Researcher: The target is a DNA-binding protein from Actinomycetota, possibly a single domain of it: MAFRKAVQRLTTPVDELDREDLAAFCSARGFVPIPSIEPRTRVSTGGEVRSVRIVPRAGAPALEVTFSDGNASATAVFLGRRKIAGMAAGRKLAVTGMVALDGKQLMLYNPEYTFIG

The starting design is this nanobody: EVQLVESGGGLVQPGGSLRLSCAASGRTSNVVYMGWYRQAPGKGRELVAGIATGSDWTGYADSVKGRFTISRDNAKNTLYLQMNSLRPEDTAVYYCAFYVKRPGRTYIFATPYWGQGTLVTVSS

This is the structural model for those sequences.
Amino acid sequence: MAFRKAVQRLTTPVDELDREDLAAFCSARGFVPIPSIEPRTRVSTGGEVRSVRIVPRAGAPALEVTFSDGNASATAVFLGRRKIAGMAAGRKLAVTGMVALDGKQLMLYNPEYTFIG
Amino acid sequence: EVQLVESGGGLVQPGGSLRLSCAASGRTSNVVYMGWYRQAPGKGRELVAGIATGSDWTGYADSVKGRFTISRDNAKNTLYLQMNSLRPEDTAVYYCAFYVKRPGRTYIFATPYWGQGTLVTVSS
């Protein structure tokens, strides 16, 4: 289950392999699909980190982590942080927290998180 | 429990069309998302198209945009995938999945249910 077949590692580009594993990863964990998340609910969701950036908010740093479940993306915002060890593109991530809508982007402020894999 | 049966796969020439169906039975209340996925030989399962039940959201993989259309018939509890302008790269087993919302103690999660798949082969 949590491994990739030898053929996958030898013949499949990394991006394709990550995309393929992402569907299996999200379905196995009971994550709410990002397109189905309603704002102002507390959900269990997750996916693969696509970008990490530092963005000032109210005069302090915030670490913005955008992740995708293969359907859509959402952003975890960690207020007062410039860095979280291990938080980088390609990381598989479980996220639990209250969801807010900012424009068209779903945001989770200071959510609980777990690195997976 | 939700049980899903896919149908409509087969052998088709490049440029042809197929329509896949996914019939659902069992308890379909609280379904929040329905999707078509595919798995080519030696590859993992990837999203093809999805539809959220609580909004107007639909989404497509870049490789199928403009060629495939996802739709549903709530009265028949059936999800469809109209596949036009088929290419050899579309050859795969196609699976449908229905996601059922489950309230937890402190957060909401979703349980996916999968069909057994239907084979689509695009070849001359």
């Amino acid at each position: 289950m949590a491994f990739r077949k030898a053929v996958q590692r030898l013949t499949t580009p990394v991006d394709e392999l990550d995309r393929e594993d992402l569907a299996a990863f999200c379905s196995a964990r009971g994550f709410v699909p990002i397109p189905s998340i309603e704002p102002r609910t507390r959900v269990s969701t997750g996916g693969e980190v696509r970008s990490v950036r530092i963005v000032p908010r109210a005069g302090a740093p915030a670490l913005e982590v955008t992740f995708s479940d293969g359907n859509a993306s959402a952003t975890a915002v960690f207020l007062g942080r410039r860095k979280i060890a291990g938080m980088a593109a390609g990381r598989k991530l479980a996220v639990t927290g209250m969801v807010a809508l900012d424009g068209k982007q779903l945001m989770l402020y200071n959510p609980e998180y777990t690195f997976i894999g | 429990e939700v049980q899903l049966v896919e149908s409509g796969g087969g052998l088709v020439q490049p440029g042809g069309s197929l329509r896949l169906s996914c019939a659902a039975s069992g308890r379909t209340s609280n379904v929040v998302y329905m999707g078509w996925y595919r798995q080519a030989p030696g590859k993992g399962r990837e999203l093809v198209a999805g539809i959220a039940t609580g909004s107007d959201w639909t989404g497509y993989a870049d490789s199928v945009k403009g060629r495939f259309t996802i739709s549903r018939d709530n009265a028949k509890n059936t999800l469809y995938l109209q596949m036009n302008s088929l290419r050899p790269e579309d050859t795969a087993v196609y699976y449908c999945a229905f996601y059922v919302k489950r309230p937890g103690r402190t957060y909401i999660f979703a349980t996916p249910y999968w069909g057994q798949g239907t084979l689509v082969t695009v070849s001359s």

How does it sit?

Modeller: The structures and binding outcomes here are all computed, with no experiment behind them. Numbering runs sequentially along each chain, without an antibody scheme. The binder's CDR3 lies along a target strand, where its I108 pairs backbone to backbone with the target's R42 and S44. Binder A110 pairs likewise with target G30. Binder Y33, W57 and Y99 gather around the target's P33, P35 and N71, while framework residues reach the helix carrying target A23 and S27. This design is our first baseline.

Researcher: What comes of swapping A to L at position 52 and T to V at position 106?

Modeller: Predicted binding is much weaker, with no reliable pose. Binder A52 only grazes target P35 and S36, and binder T106 makes a backbone hydrogen bond to target R42. Leucine may be too bulky there, but the two swaps can't be separated. The baseline stands.

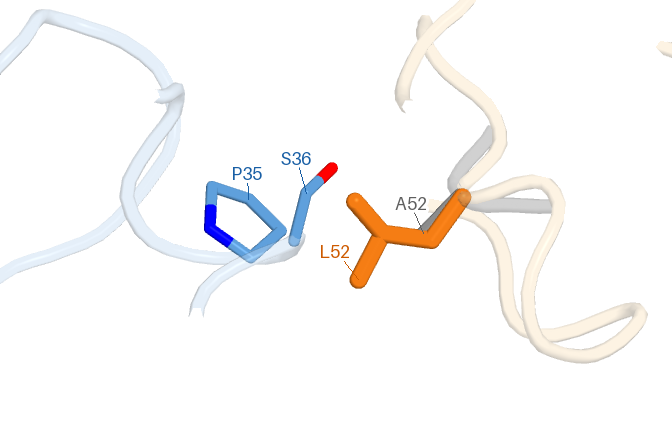
A to L at position 52, overlaid on the baseline pose near target P35 and S36, with the old side chain gray, the new one orange and target residues blue. Dashes in these pictures mark polar contacts in a single prediction; some don't hold up in repeat predictions, and the text doesn't count them.

Researcher: And Y to K at position 99 with P to I at position 112?

Modeller: The modelled interface deteriorates sharply, leaving the placement uncertain. Binder Y99 rests on target P33, and binder P112 on target S27. Losing either the aromatic ring or proline's hold on the loop's shape could be responsible.

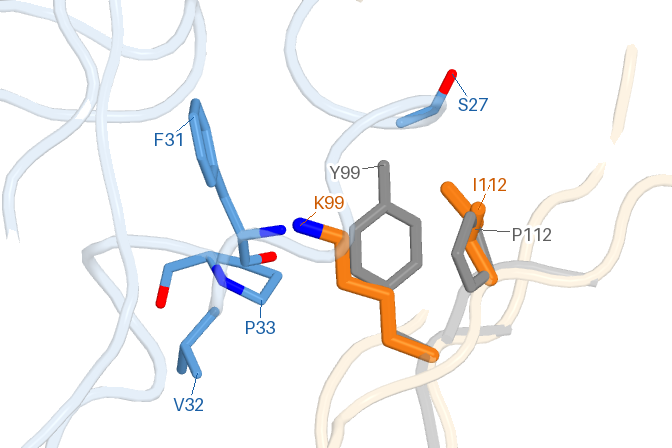
Y to K at position 99 and P to I at position 112, overlaid near target S27 and P33.

Researcher: How about V to I at position 32 and F to I at position 109?

Modeller: Predicted affinity is far higher, and this candidate becomes the baseline. Binder I32 keeps valine's packing and backbone hydrogen bond with target S36, while I109, like the phenylalanine, just brushes target G30, V32 and S44. Binder I108 gains contact with target V32, and binder T106 loses its bond to target R42. Such modest shifts don't readily explain so large a gain.

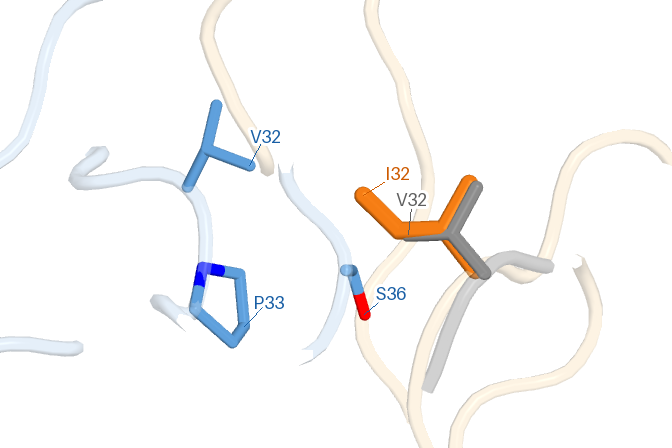
V to I at position 32, beside target V32, P33 and S36.

Researcher: What does Y to V at position 99 do?

Modeller: It is expected to reduce affinity greatly, and no convincing pose emerges. In this baseline the tyrosine touches both target S27 and P33. A short, branched valine probably can't cover the same surface.

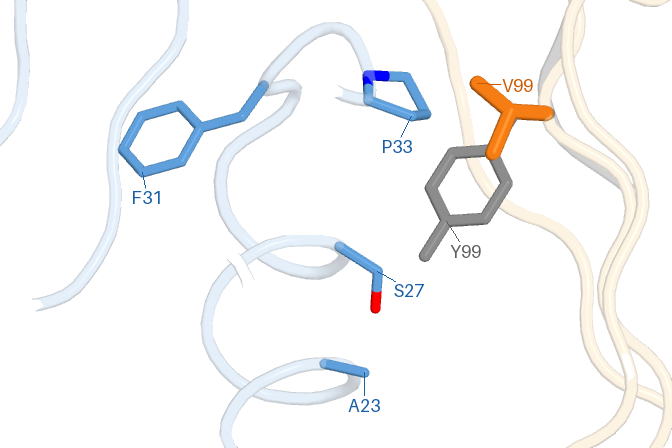
Y to V at position 99, overlaid near target S27 and P33.

Researcher: Suppose we swap I back to V at position 32.

Modeller: Predicted binding is much weaker. Valine still meets target S36, but the backbone hydrogen bond goes, as does binder Y37's contact with target A23. With I109 in place, isoleucine's extra carbon seems to help seat the binder, so I32 stays.

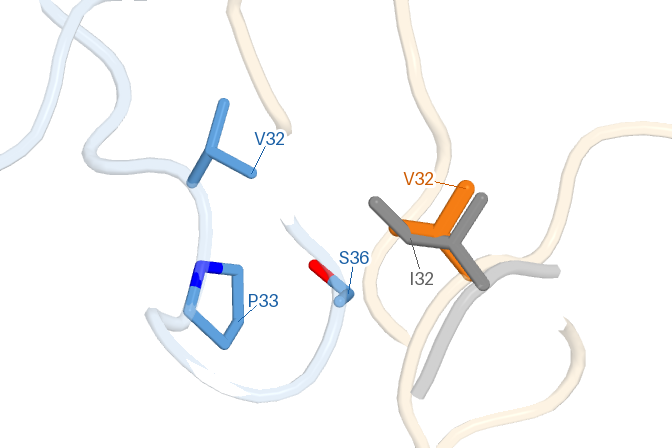
I to V at position 32, beside target P33 and S36.

Researcher: What about Y to R at position 33 and S to N at position 55?

Modeller: Predicted affinity is far lower, and the pose is in doubt. Binder Y33 lies against target P33, P35 and N71 and hydrogen-bonds to that asparagine, whereas binder S55 hardly reaches target P35. Losing the tyrosine is the likelier cause, though this pair can't establish it.

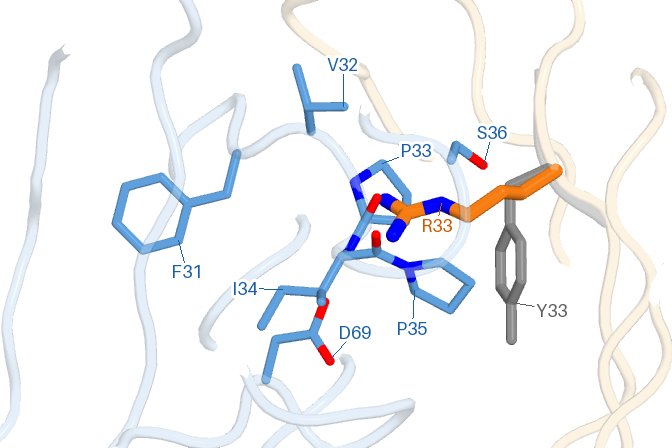
Y to R at position 33, overlaid near target P33, P35 and S36.

Researcher: And I to R at position 109 with A to N at position 110?

Modeller: The modelled interface deteriorates badly, with no dependable placement. Binder I109 makes only glancing contact, but A110 pairs with target G30 and nestles against target V32. Either polar replacement might unsettle this stretch of CDR3.

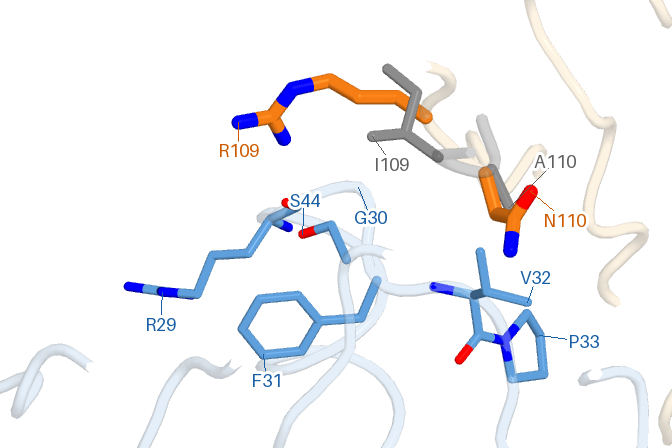
I to R at position 109 and A to N at position 110, overlaid near target G30, V32 and S44.

Researcher: How does Y to T at position 107 fare?

Modeller: Predicted binding is stronger, making this the new baseline. The tyrosine spreads over target R42, V43, S44 and T96. Threonine gives up T96 but keeps the others and adds a hydrogen bond to R42. That bond, along with threonine's preference for extended backbones, plausibly suits pairing with the target strand.

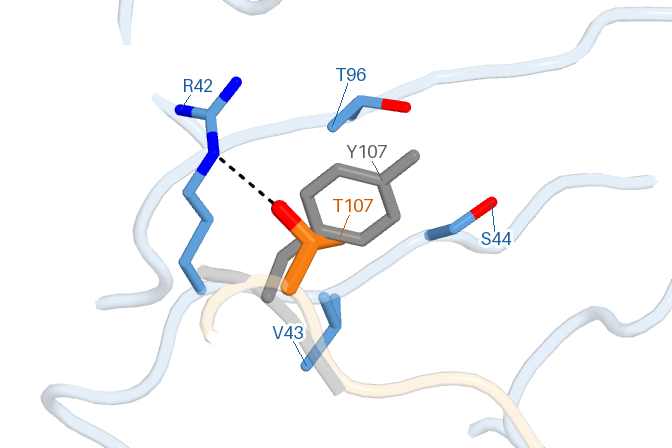
Y to T at position 107, beside target R42, V43, S44 and T96.

Researcher: What happens with Y to D at position 33?

Modeller: This swap is expected to reduce affinity severely, and the binder finds no trustworthy pose. Here the tyrosine lies on target P33 and N71. Aspartate offers a short, charged group in place of a broad ring, probably a poor partner for proline's nonpolar face.

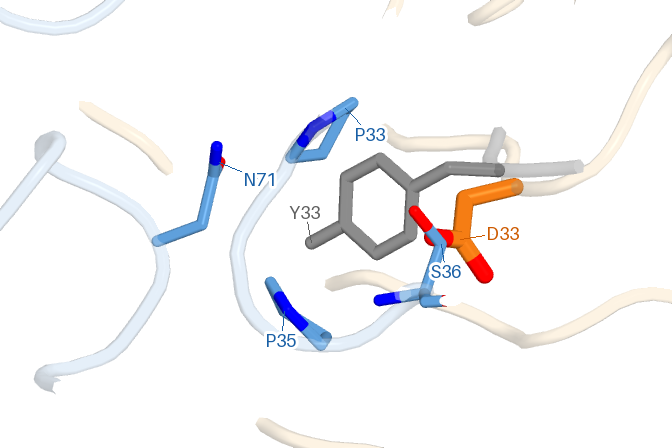
Y to D at position 33, overlaid near target P33, P35 and N71.

Researcher: And A to I at position 52 with I to P at position 108?

Modeller: Predicted affinity is much lower, with no credible pose. Binder A52 now sits against target P35. Binder I108 contacts target V32, T41 and V43 and pairs with target R42 and S44. Proline lacks the backbone NH that such pairing uses, though crowding at 52 could also contribute.

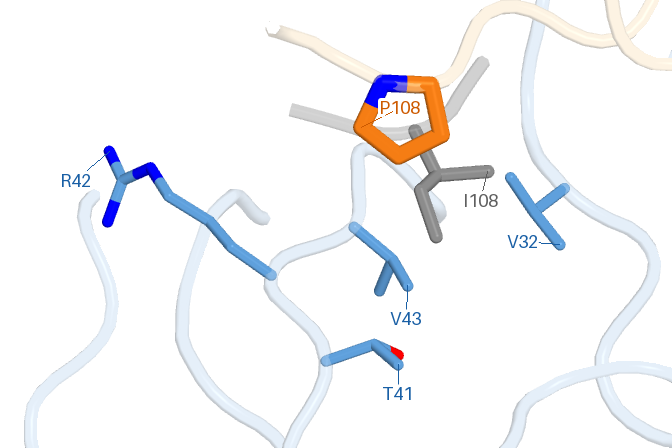
I to P at position 108, overlaid near target V32, T41, R42 and V43.

Researcher: What of I to F at position 32 and A to S at position 110?

Modeller: The modelled interface deteriorates greatly. Yet binder F32 adds target V32 and P33 to isoleucine's contact with S36, and binder S110 keeps alanine's contacts with target G30 and V32. The contacts don't explain the loss, and touching more residues is evidently no guarantee of a better fit.

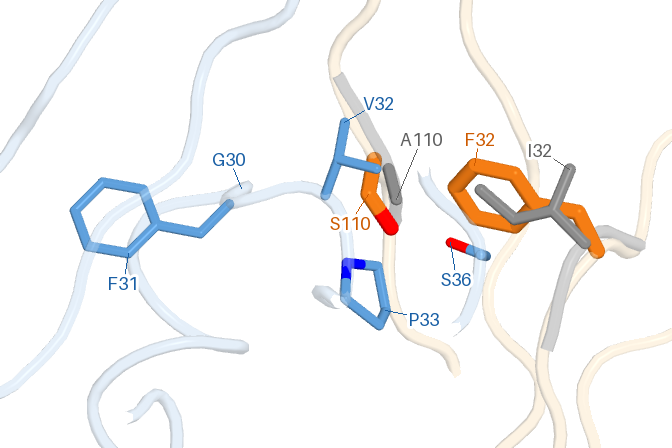
I to F at position 32 and A to S at position 110, beside target G30, V32, P33 and S36.

Researcher: How about A to W at position 52?

Modeller: Predicted binding is far weaker, and the placement is unreliable. Alanine's methyl group already reaches target P35, so tryptophan probably has no room. That fits both earlier candidates with larger residues here.

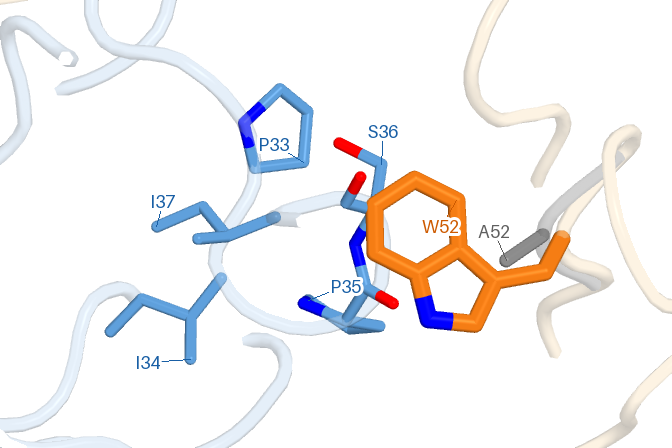
A to W at position 52, overlaid near target P35 and S36.

Researcher: And T to Y at position 106 with A to S at position 110?

Modeller: Together they are expected to reduce affinity steeply, without a settled pose. Binder T106 only skims target R42, while A110 sits against target G30 and V32. Serine at 110 appears in two unfavorable candidates, but never alone, so its share is unclear.

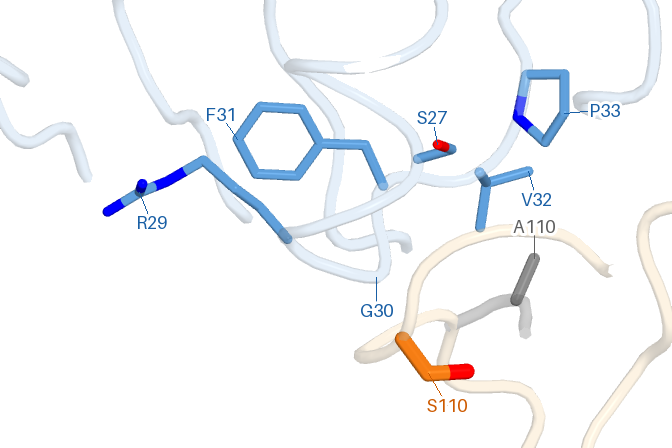
A to S at position 110, overlaid near target G30 and V32.

Researcher: What does A to L at position 110 give?

Modeller: Predicted affinity is much lower, and the pose can't be trusted. Backbone pairing with target G30 holds alanine close to target V32. Leucine is also nonpolar, so its size is the likely problem.

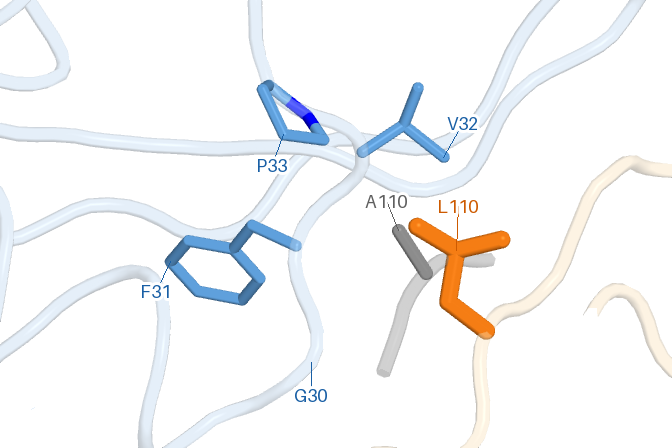
A to L at position 110, beside target G30 and V32.

Researcher: What about I to T at position 32 and P to N at position 112?

Modeller: The modelled interface deteriorates heavily, with no firm placement. Binder I32 contacts target S36, and binder P112 contacts target S27. Both swaps put polar groups in place of nonpolar ones, and either could be the cause.

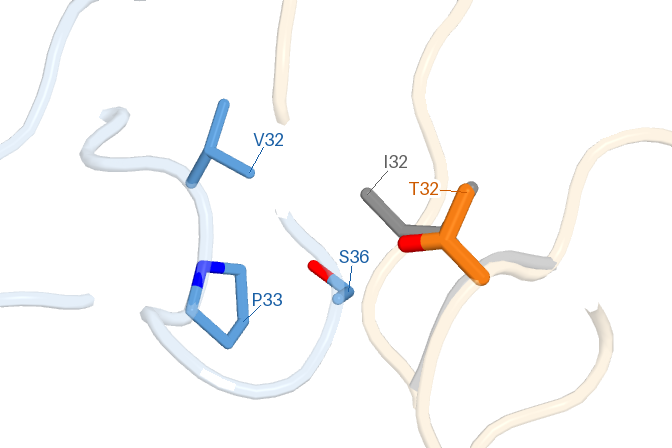
I to T at position 32, overlaid near target P33 and S36.

Researcher: And G to I at position 54 with Y to F at position 99?

Modeller: Predicted binding is far stronger, and both swaps enter the baseline. Glycine has no steady contact, whereas binder I54 reaches target E38. Binder F99 keeps the ring on target P33 and also meets target S27, which this baseline's tyrosine doesn't.

The framework shifts too. Binder R45 trades its salt bridge and packing with target D21 for a backbone hydrogen bond to it and contact with target A24. Binder L47 leaves target N71, and binder E46 approaches the like-charged target D21. Added nonpolar contact may outweigh the costs, but neither swap can take the credit alone.

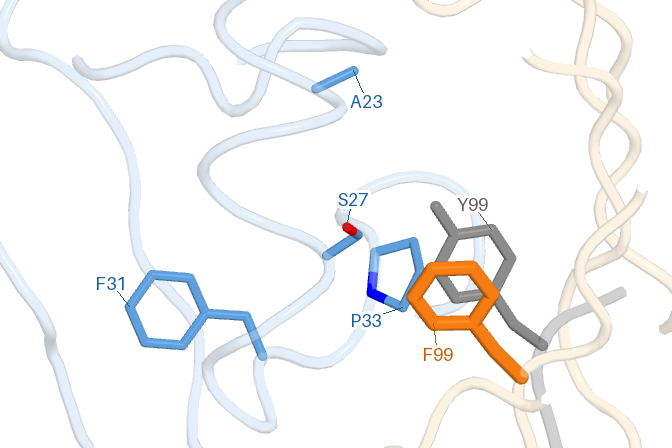
Y to F at position 99, beside target S27 and P33.

Researcher: What about A to E at position 110?

Modeller: Predicted affinity is far lower, with no reliable pose. Glutamate brings bulk and charge to where alanine meets target G30 and V32. As with leucine, the space seems too tight, and the baseline is unchanged.

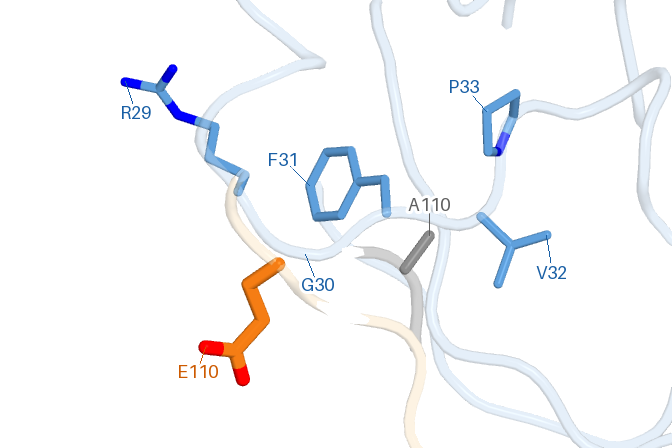
A to E at position 110, overlaid near target G30 and V32.

Researcher: Which design comes out best overall?

Modeller: The one carrying I32, I54, F99, T107 and I109. Its predicted binding is far stronger than the starting design's, and its interface is modelled with confidence. Its sequence is: EVQLVESGGGLVQPGGSLRLSCAASGRTSNVIYMGWYRQAPGKGRELVAGIATISDWTGYADSVKGRFTISRDNAKNTLYLQMNSLRPEDTAVYYCAFFVKRPGRTTIIATPYWGQGTLVTVSS

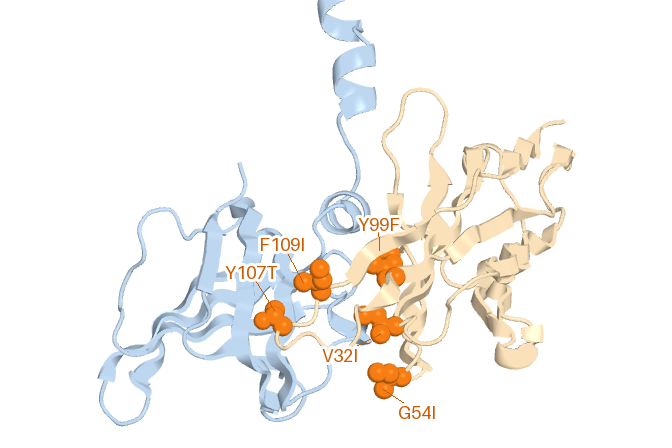
The whole final complex, with the target pale blue, the binder pale orange and side chains that differ from the start as orange spheres.

Researcher: So what does this target want from a binder?

Modeller: The predictions favor a CDR3 that pairs with the target's backbone, with I108 along target R42 and S44, a threonine at 107 hydrogen-bonding to target R42, and a small alanine at 110 against target G30 and V32. They favor aromatic rings at binder positions 33 and 99 around target P33, alanine at 52 beside target P35, and isoleucine over valine at 32 against target S36. Binder W57 on target P35 and N71, and framework contacts near target D21 to A24, complete the interface, though those binder positions are never varied. Isoleucines at 54 and 109 have support only as parts of pairs.

The predictions argue against bulk at 52 or 110, and against trading the rings at 33 or 99 for short side chains. Proline at 108 and replacing P112 also look risky, although those swaps never appear alone.